# Replacing residues in a nanobody against UPF0235 protein GX804_08975

The target is UPF0235 protein GX804_08975 from a Lentisphaerota bacterium.

Target sequence: MSAVDYSKYIRASGDGVRIAVHVVPRASRTELCGTYGEDSLKVRLRAPPVDGKANKELARFISKTLGVASRDVQLVSGMLGRDKVVHVSGVSSDFAAAKLESVSK

Starting nanobody, numbered sequentially along the chain: QVQLQESGGGLVQAGGSLRLSCAASERTSSYVAMGWFRQGPGKEREFAAAIRWSSGSTYYADSVKGRFTISRDNDKNTVYLQMNSLKPDDTAVYYCAALNAVGADYAEQEKNVAYWGQGTQVTVSS

Computed backbone of the complex, before any changes:
């Protein structure tokens, strides 16, 4: 069966993970929408792509999805672009993959 | 399969101290933190403290903050809970836990436990 393997987009890093995402801002709601290309998860964001608002909305979505504090979510690359890497502290890669899979359509 | 072995429980007078230890049989990527939950008589099991294995960052429930200190020894795959200024309300079975995440909502933290210890009784007499 062709279920998306979210573990391909999530790399273990210390006591946390790095997650590759492609963001689509100005969406009507924030949601994980499967994959983008071969290397990223696609995340639609209910936020404009200006003044760090999309970055803040992405971090909020990731922290709520994984159930971690906002301080445990950092954007580590792609501050100005749509292709981003997010670091989440205090989660295993299996945990992160399972949680992201559970909320994706 | 990770096995967790607790030690250090016992009977102590109010105001006293105890140190709990918990050794993990192996370090695996299936957990990122170790910590302690406790269940007092007639109460639900609650989160007490955790420490992230890699960074050493610590987390404490409000009821124990300032009195309990969690630490780790990476070489021995062991965590310790130093419990000072003990009160009768600290009487509980203390369970070591290995967590696959440290969540922000401590009331829901039990859902993040990958492996449990058998528990060790701590009894604080007045």
């Amino acid at each position: 069966m062709s279920a998306v393997d979210y573990s391909k987009y999530i790399r273990a890093s210390g006591d946390g993970v790095r997650i590759a995402v492609h963001v689509v801002p100005r969406a009507s709601r924030t949601e994980l929408c499967g994959t983008y290309g071969e290397d990223s998860l696609k995340v639609r964001l209910r936020a404009p792509p200006v003044d760090g608002k999309a970055n803040k909305e992405l971090a909020r979505f990731i922290s709520k999805t994984l159930g971690v504090a906002s301080r445990d979510v950092q954007l580590v690359s792609g501050m100005l672009g749509r292709d981003k890497v997010v670091h989440v502290s205090g989660v295993s890669s299996d945990f992160a993959a399972a949680k992201l899979e559970s909320v994706s359509k | 399969q990770v096995q967790l072995q607790e030690s250090g429980g016992g009977l102590v007078q109010a105001g006293g101290s105890l140190r709990l230890s918990c050794a993990a049989s192996e370090r695996t990527s299936s957990y990122v933190a170790m910590g302690w939950f406790r269940q007092g008589p007639g109460k639900e099991r609650e989160f007490a403290a955790a420490i992230r294995w890699s960074s050493g960052s610590t987390y404490y429930a409000d009821s124990v903050k300032g009195r309990f200190t969690i630490s780790r020894d990476n070489d021995k795959n062991t965590v310790y809970l130093q419990m000072n200024s003990l009160k009768p309300d600290d009487t509980a079975v203390y369970y070591c836990a290995a967590l696959n995440a440290v969540g922000a909502d401590y009331a829901e933290q039990e859902k993040n436990v990958a492996y449990w210890g058998q528990g060790t009784q701590v009894t604080v007499s007045s």

All structures and changes in binding described here are computed predictions, and none has been checked by measurement.

## Step 1: p.Ala101Leu

With p.Ala101Leu in CDR3, the nanobody is predicted to bind worse than the starting design. Neither version can be placed reliably on the target, so contacts cannot explain the cost of the larger side chain. The starting design remains the baseline.

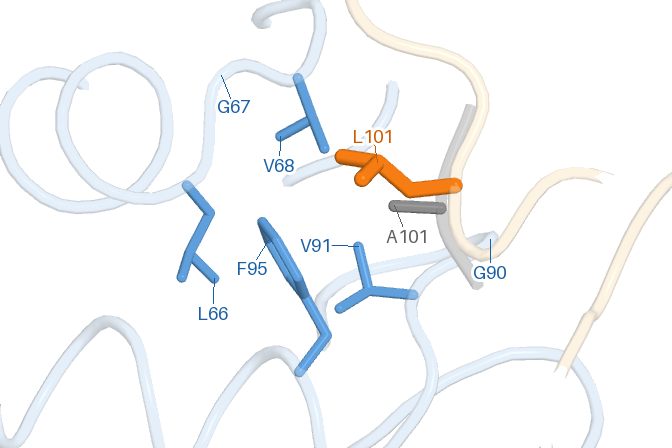
Binder replacement p.Ala101Leu (old side chain gray, new orange) is shown with target residues in blue, including Leu66, Val91 and Phe95. Dashes in these pictures mark polar contacts in a single prediction; the text counts only contacts that most of the models share.

## Step 2: p.Gln109Met

The CDR3 replacement p.Gln109Met is predicted to bind better and becomes the baseline. The nanobody now has a defined position on the target, yet Met109 makes no lasting contact with it. Exchanging a polar amide for a hydrophobic side chain may act indirectly, through the shape of the loop.

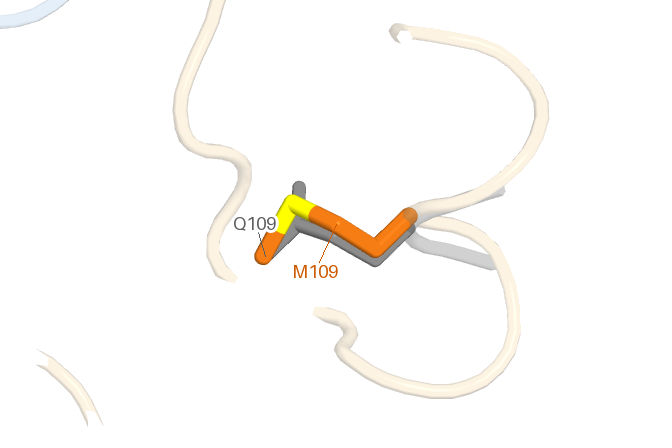
Binder replacement p.Gln109Met is shown, with no target residue near enough to draw.

## Step 3: p.Arg52Tyr/p.Asn100Leu/p.Ala104Leu

The combination p.Arg52Tyr/p.Asn100Leu/p.Ala104Leu is predicted to bind worse and is dropped. In the baseline, Arg52 in CDR2 forms a salt bridge with target Asp15. In CDR3, Asn100 hydrogen-bonds to target Ser92 and rests against Phe95, while Ala104 bonds backbone to backbone with target Gly67 and lies against Val68 and Ala69. The variant has no reliable placement. Lost charge or added bulk could be responsible.

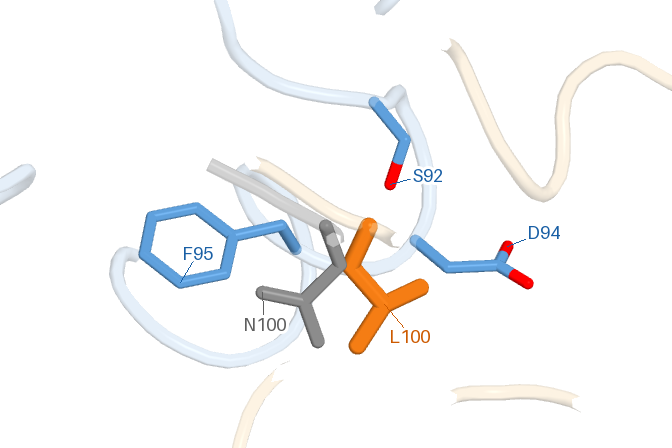
Binder replacement p.Asn100Leu is shown with target Ser92, Asp94 and Phe95.

## Step 4: p.Ser54Thr/p.Val102Ile/p.Gly103Asp

Predicted binding is about the same with p.Ser54Thr/p.Val102Ile/p.Gly103Asp, so the baseline stays. Thr54 in CDR2 keeps serine's contact with target Asp15 and also reaches Gly14. In CDR3, Ile102 preserves the backbone hydrogen bond to target Gly90, and Asp103 presses against target Gly67, which the glycine only grazed. The extra contact brings no net predicted benefit.

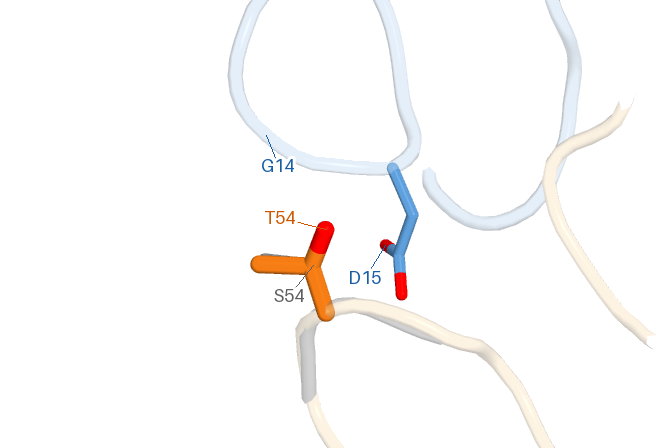
Binder replacement p.Ser54Thr is shown with target Gly14 and Asp15.

## Step 5: p.Arg52Tyr/p.Asn100Ser

The pair p.Arg52Tyr/p.Asn100Ser is predicted to bind about as well as the baseline and is not kept. Tyr52 gives up the salt bridge but still touches target Asp15, and it hydrogen-bonds to the backbone of Gly90. Ser100 retains the backbone pairing with target Ser92 and the contact with Phe95, losing another bond to Ser92.

Elsewhere, binder Ser29 gains hydrogen bonds to target Asp94, and binder Ser54 trades close contact with Asp15 for a hydrogen bond. Binder Val32 and Val102 lose their hold on target Gly90. The gains and losses appear to cancel.

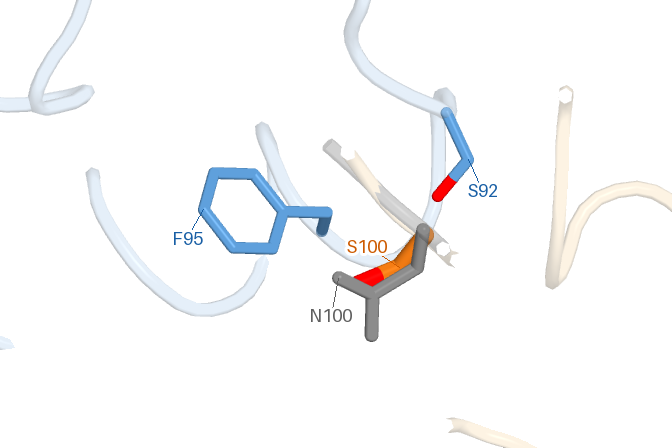
Binder replacement p.Asn100Ser is shown with target Ser92 and Phe95.

## Step 6: p.Arg52Tyr/p.Asn112Asp

With p.Arg52Tyr/p.Asn112Asp, the design is predicted to bind far worse, and the baseline is unchanged. The replacements remove the salt bridge to target Asp15 and put a negative charge on a CDR3 residue that lay against target Phe95. The model can no longer settle on a complex, and either change could be the cause.

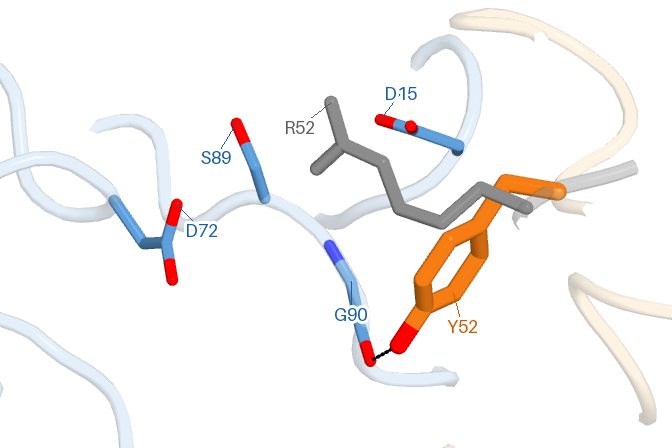
Binder replacement p.Arg52Tyr is shown with target Asp15, Asp72, Ser89 and Gly90.

## Step 7: p.Arg52Tyr

On its own, p.Arg52Tyr is predicted to bind far worse and is set aside. Neutral tyrosine cannot reproduce arginine's salt bridge with target Asp15, and the placement becomes uncertain. Asp112 is therefore not needed to explain step 6. Step 5, however, shows that Ser100 can offset the loss, so the salt bridge is not indispensable.

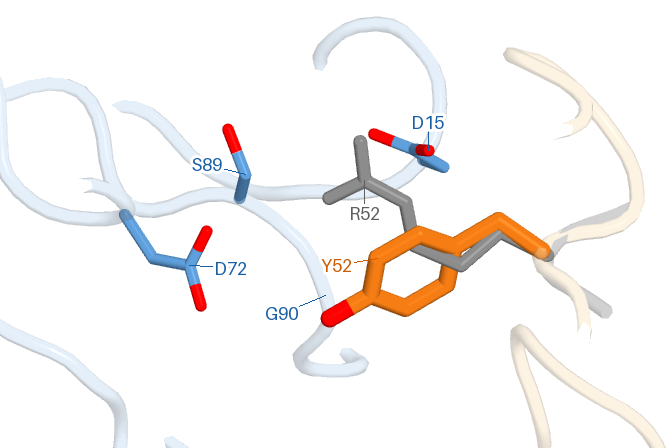
Binder replacement p.Arg52Tyr is shown beside target Asp15, Asp72, Ser89 and Gly90.

## Step 8: p.Ser30Met/p.Ser54Asn/p.Asn100Tyr

The variant p.Ser30Met/p.Ser54Asn/p.Asn100Tyr is predicted to bind far worse and is discarded. In the baseline, Ser30 in CDR1 brushes target Ser92, Ser54 sits against target Asp15, and Asn100 meets target Ser92 and Phe95. All three side chains grow, and no dependable complex emerges. Crowding is plausible, though it cannot be traced to one position.

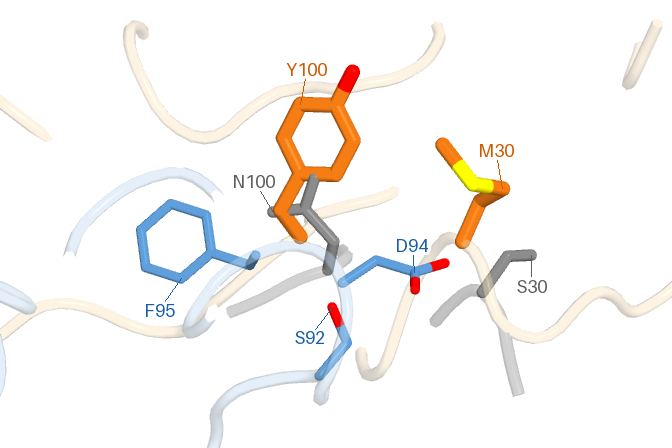
Binder replacements p.Asn100Tyr and p.Ser30Met are shown with target Ser92, Asp94 and Phe95.

## Step 9: p.Ala101Arg

The single replacement p.Ala101Arg is predicted to bind far worse, leaving the baseline in place. Ala101 nestles against the hydrophobic target residues Val91 and Phe95. With arginine, the nanobody's position becomes uncertain, perhaps because this version of the interface cannot accommodate a long, charged side chain there.

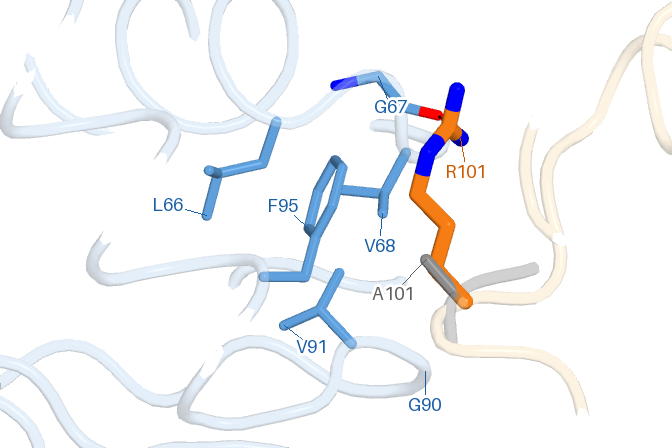
Binder replacement p.Ala101Arg is shown with target residues including Gly67, Val91 and Phe95.

## Step 10: p.Ser55Arg

In CDR2, p.Ser55Arg is predicted to bind far worse and is not retained. Ser55 hydrogen-bonds to target Asp15 through both its backbone and its hydroxyl. Arginine might seem a natural partner for aspartate, but it yields no reliable complex. A short hydrogen-bond donor probably fits this geometry better than a long, charged one.

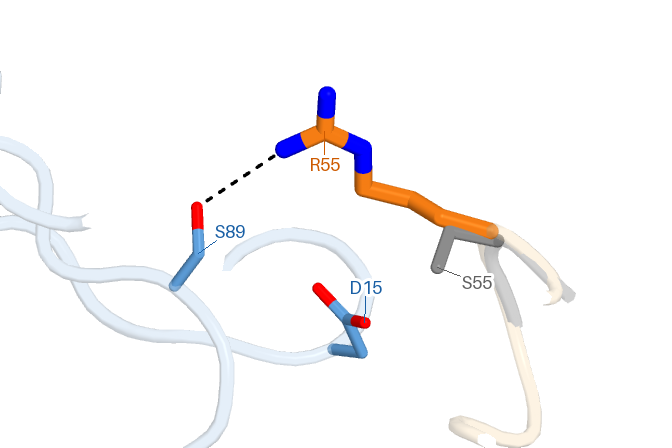
Binder replacement p.Ser55Arg is shown with target Asp15 and Ser89.

## Step 11: p.Arg52Tyr/p.Ala101Arg

Together, p.Arg52Tyr/p.Ala101Arg are predicted to bind far better, and the pair becomes the baseline. Tyr52 exchanges the salt bridge for contact with target Asp15 and Gly90 and a hydrogen bond to the Gly90 backbone. Arg101 keeps alanine's contacts with target Val91 and Phe95 and reaches the backbone of Gly67. Arginine can do both because its hydrocarbon stem ends in a hydrogen-bond donor.

In CDR1, Ser29 gains hydrogen bonds to target Asp94, and Ser30 gains a backbone bond to target Ser92. Binder Asn100 loses a bond to Ser92, while binder Val32 and Ser54 no longer fit snugly against Gly90 and Asp15, respectively.

Each replacement alone is predicted to bind far worse, so the benefit depends on the pairing. Together they may allow a slightly different seating that neither supports alone.

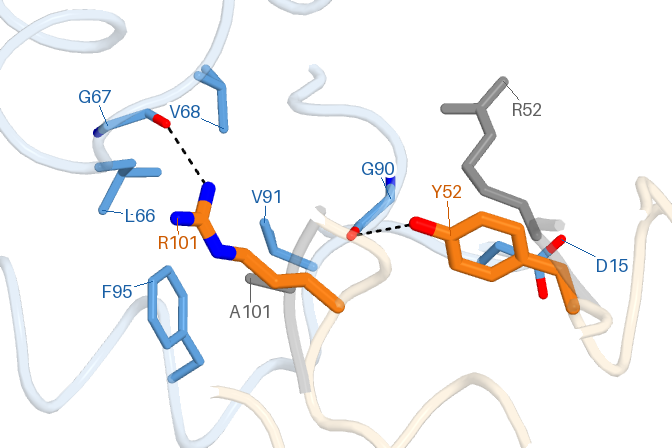
Binder replacements p.Ala101Arg and p.Arg52Tyr are shown with target residues including Asp15, Gly67, Gly90, Val91 and Phe95.

## Step 12: p.Val32Ile

The CDR1 replacement p.Val32Ile is predicted to bind far worse and is dropped. Isoleucine touches the same target residues as valine: Asp15, Val91 and Ser92. However, binder Ser30 loses its bond to Ser92, and binder Ser54 rests against Asp15 but loses its side-chain bond to it. One extra carbon may be enough to push neighboring hydrogen bonds out of alignment.

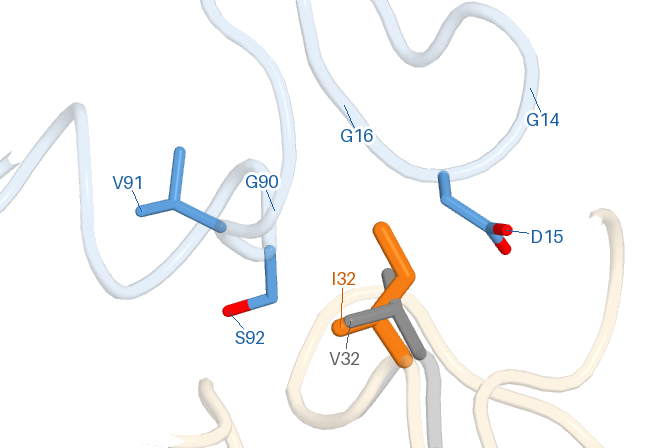
Binder replacement p.Val32Ile is shown with target residues including Asp15, Val91 and Ser92.

## Step 13: p.Ala33Gly/p.Asn100Ala/p.Asp105Gly

With p.Ala33Gly/p.Asn100Ala/p.Asp105Gly, the nanobody is predicted to bind far worse, so the baseline stands. Binder positions 33 and 105 make no persistent target contact before or after, and Ala100 retains asparagine's contacts with target Ser92 and Phe95. Binder Val102 regains its backbone bond to target Gly90, but Tyr52 loses its bond to that residue and Val32 leaves target Asp15. The new glycines may loosen the loops, although no replacement is isolated.

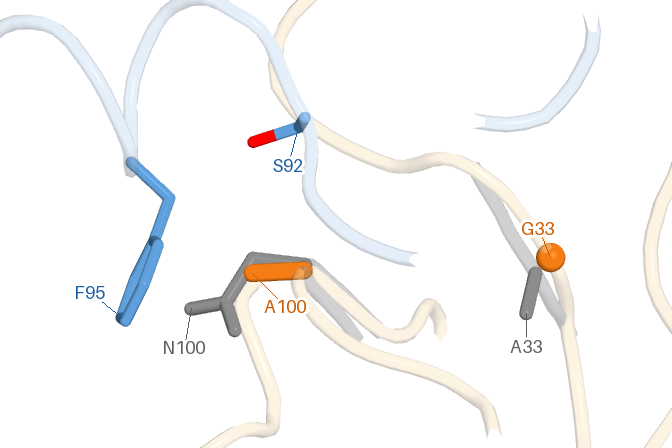
Binder replacements p.Asn100Ala and p.Ala33Gly are shown with target Ser92 and Phe95.

## Step 14: p.Ser30Tyr/p.Ser54Asp/p.Ser55Asn

The set p.Ser30Tyr/p.Ser54Asp/p.Ser55Asn is predicted to bind far worse and is left behind. In the baseline, Ser30 bonds through its backbone to target Ser92, while Ser54 and Ser55 grip target Asp15 with backbone and hydroxyl groups. The variant cannot be positioned with confidence. Repulsion between binder Asp54 and target Asp15 is one possible reason, and the bulk of Tyr30 is another.

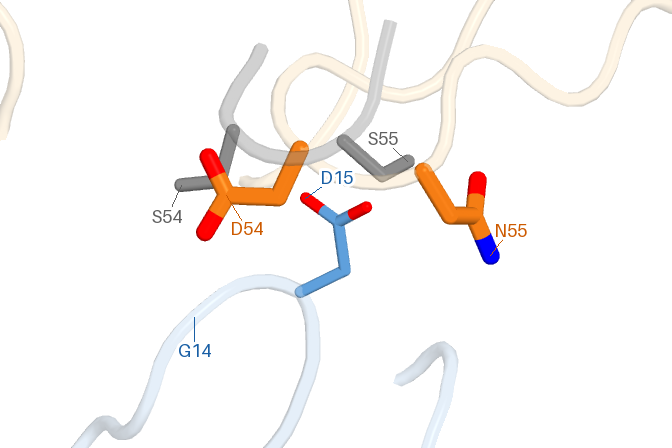
Binder replacements p.Ser54Asp and p.Ser55Asn are shown with target Gly14 and Asp15.

## Step 15: p.Val32Phe/p.Arg101Trp

The aromatic pair p.Val32Phe/p.Arg101Trp is predicted to bind far worse and is not carried forward. Phenylalanine replaces the valine fitted against target Asp15, Val91 and Ser92, where even isoleucine is disfavored. Tryptophan is unlikely to reproduce arginine's reach to the backbone of target Gly67. No trustworthy placement remains, which is consistent with too little room for the rings.

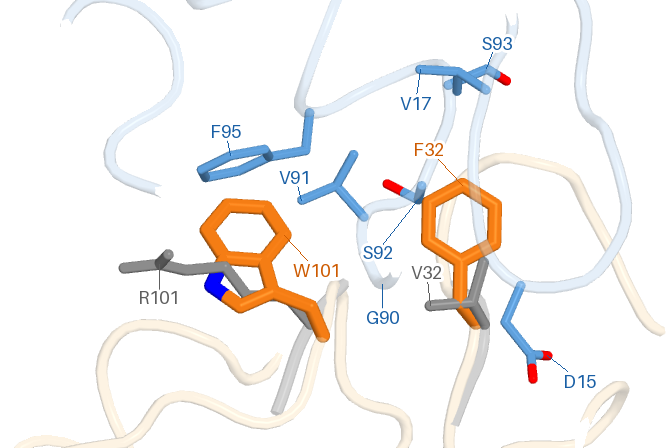
The p.Arg101Trp/p.Val32Phe variant is overlaid on the earlier design's pose, with target residues including Asp15, Val91, Ser92 and Phe95.

## Step 16: p.Asn100Ser/p.Ala104Gly/p.Asn112Asp

Within CDR3, p.Asn100Ser/p.Ala104Gly/p.Asn112Asp is predicted to bind better and becomes the baseline. Ser100 maintains the backbone pairing with target Ser92 and the contact with Phe95. Position 104 has no lasting target contact as alanine or glycine, and Asp112 just grazes target Phe95, which Asn112 did not consistently reach. These small differences do not explain the gain, and no single replacement can take the credit.

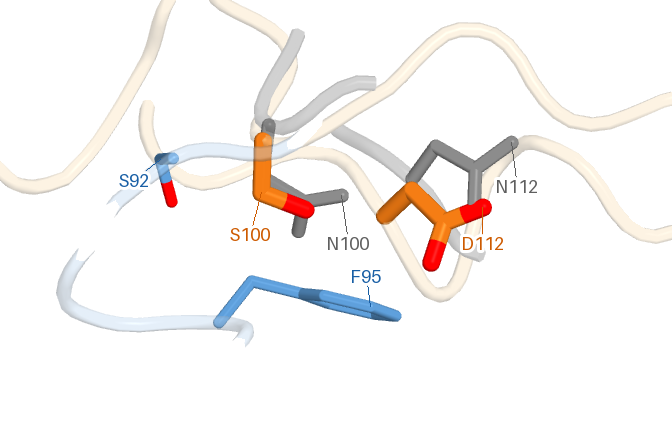
Binder replacements p.Asn100Ser and p.Asn112Asp are shown with target Ser92 and Phe95.

## Step 17: p.Ser54Arg/p.Asp112Trp

The variant p.Ser54Arg/p.Asp112Trp is predicted to bind far worse, and the baseline stays. Arg54 touches target Gly14 and Asp15 and keeps the backbone bond to Asp15, but loses the hydroxyl's bond without gaining a salt bridge. Trp112 lies more fully against target Phe95, while binder Ser30 loses its bond to target Ser92. The added contact apparently fails to make up for the lost hydrogen bonds.

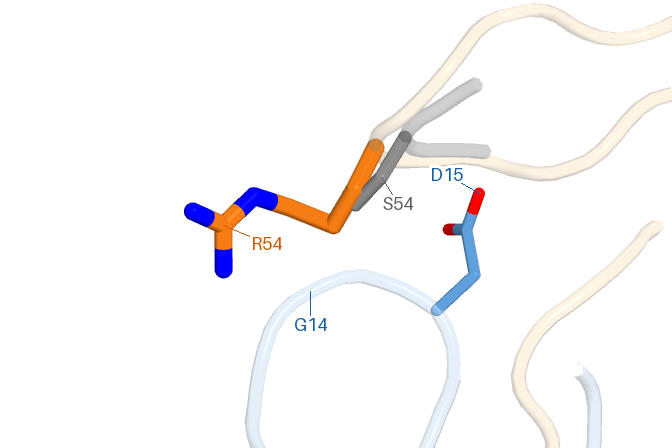
Binder replacement p.Ser54Arg is shown with target Gly14 and Asp15.

## Step 18: p.Ser29Ala/p.Ser30Lys/p.Ser100Ile

With p.Ser29Ala/p.Ser30Lys/p.Ser100Ile, the design is predicted to bind far worse and is dropped. Ala29 lacks the hydroxyl that bonds to target Asp94. Lys30 and Ile100 add bulk where the binder's backbone approaches target Ser92. The complex is no longer well defined, and any of the three replacements could contribute.

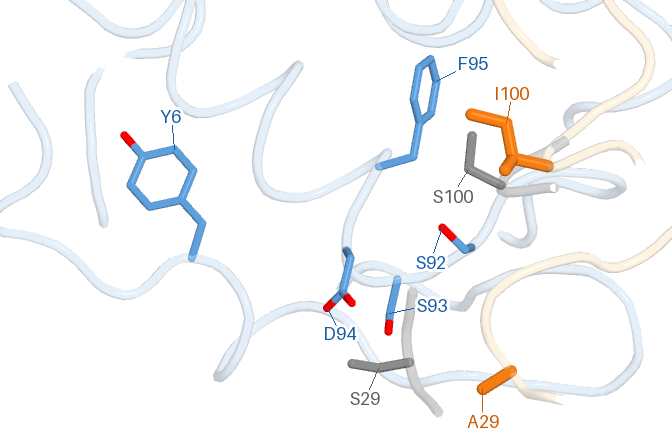
Binder replacements p.Ser100Ile and p.Ser29Ala are shown with target residues including Ser92, Asp94 and Phe95.

## The resulting design

The best design is the baseline from step 16, carrying p.Arg52Tyr/p.Asn100Ser/p.Ala101Arg/p.Ala104Gly/p.Gln109Met/p.Asn112Asp. It is predicted to bind far better than the starting nanobody, and its interface is modelled with confidence.

Final sequence: QVQLQESGGGLVQAGGSLRLSCAASERTSSYVAMGWFRQGPGKEREFAAAIYWSSGSTYYADSVKGRFTISRDNDKNTVYLQMNSLKPDDTAVYYCAALSRVGGDYAEMEKDVAYWGQGTQVTVSS

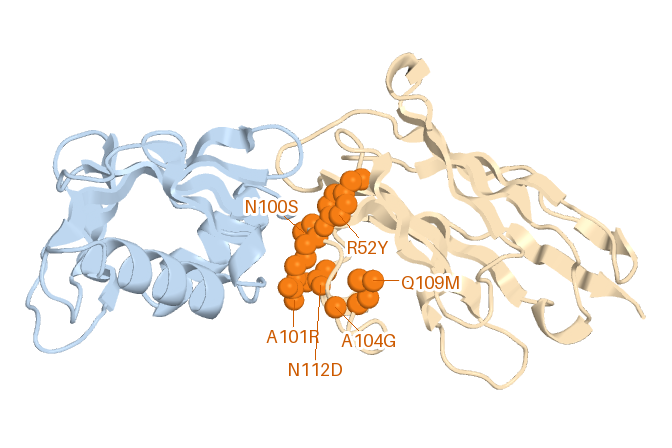
The whole final complex shows the target in pale blue, the binder in pale orange and the side chains that differ from the start as orange spheres.

## What this target wants from a binder

The predictions favor small hydrogen-bonding residues opposite the target's aspartates. Binder Ser54 and Ser55 hold Asp15 in a target loop, and Ser29 holds Asp94 in a target helix. Binder Ser30 and Ser100 bond to target Ser92 through their backbones. Every variant with a bulky residue at 30 or 100 is predicted to bind worse, though always alongside other replacements.

At binder position 32, the predictions favor valine against target Asp15, Val91 and Ser92. They favor Tyr52 and Arg101 as a pair, with the tyrosine bonding to the backbone of target Gly90 and the arginine crossing Val91 and Phe95 to reach the backbone of Gly67. Met109 is favored too, despite making no lasting target contact.

The predictions argue against enlarging Val32, swapping the serines facing Asp15 for arginine merely to match its charge, and adding large rings at the expense of hydrogen bonds. They also caution against judging Tyr52 or Arg101 in isolation, since the value of each depends on the rest of the binder.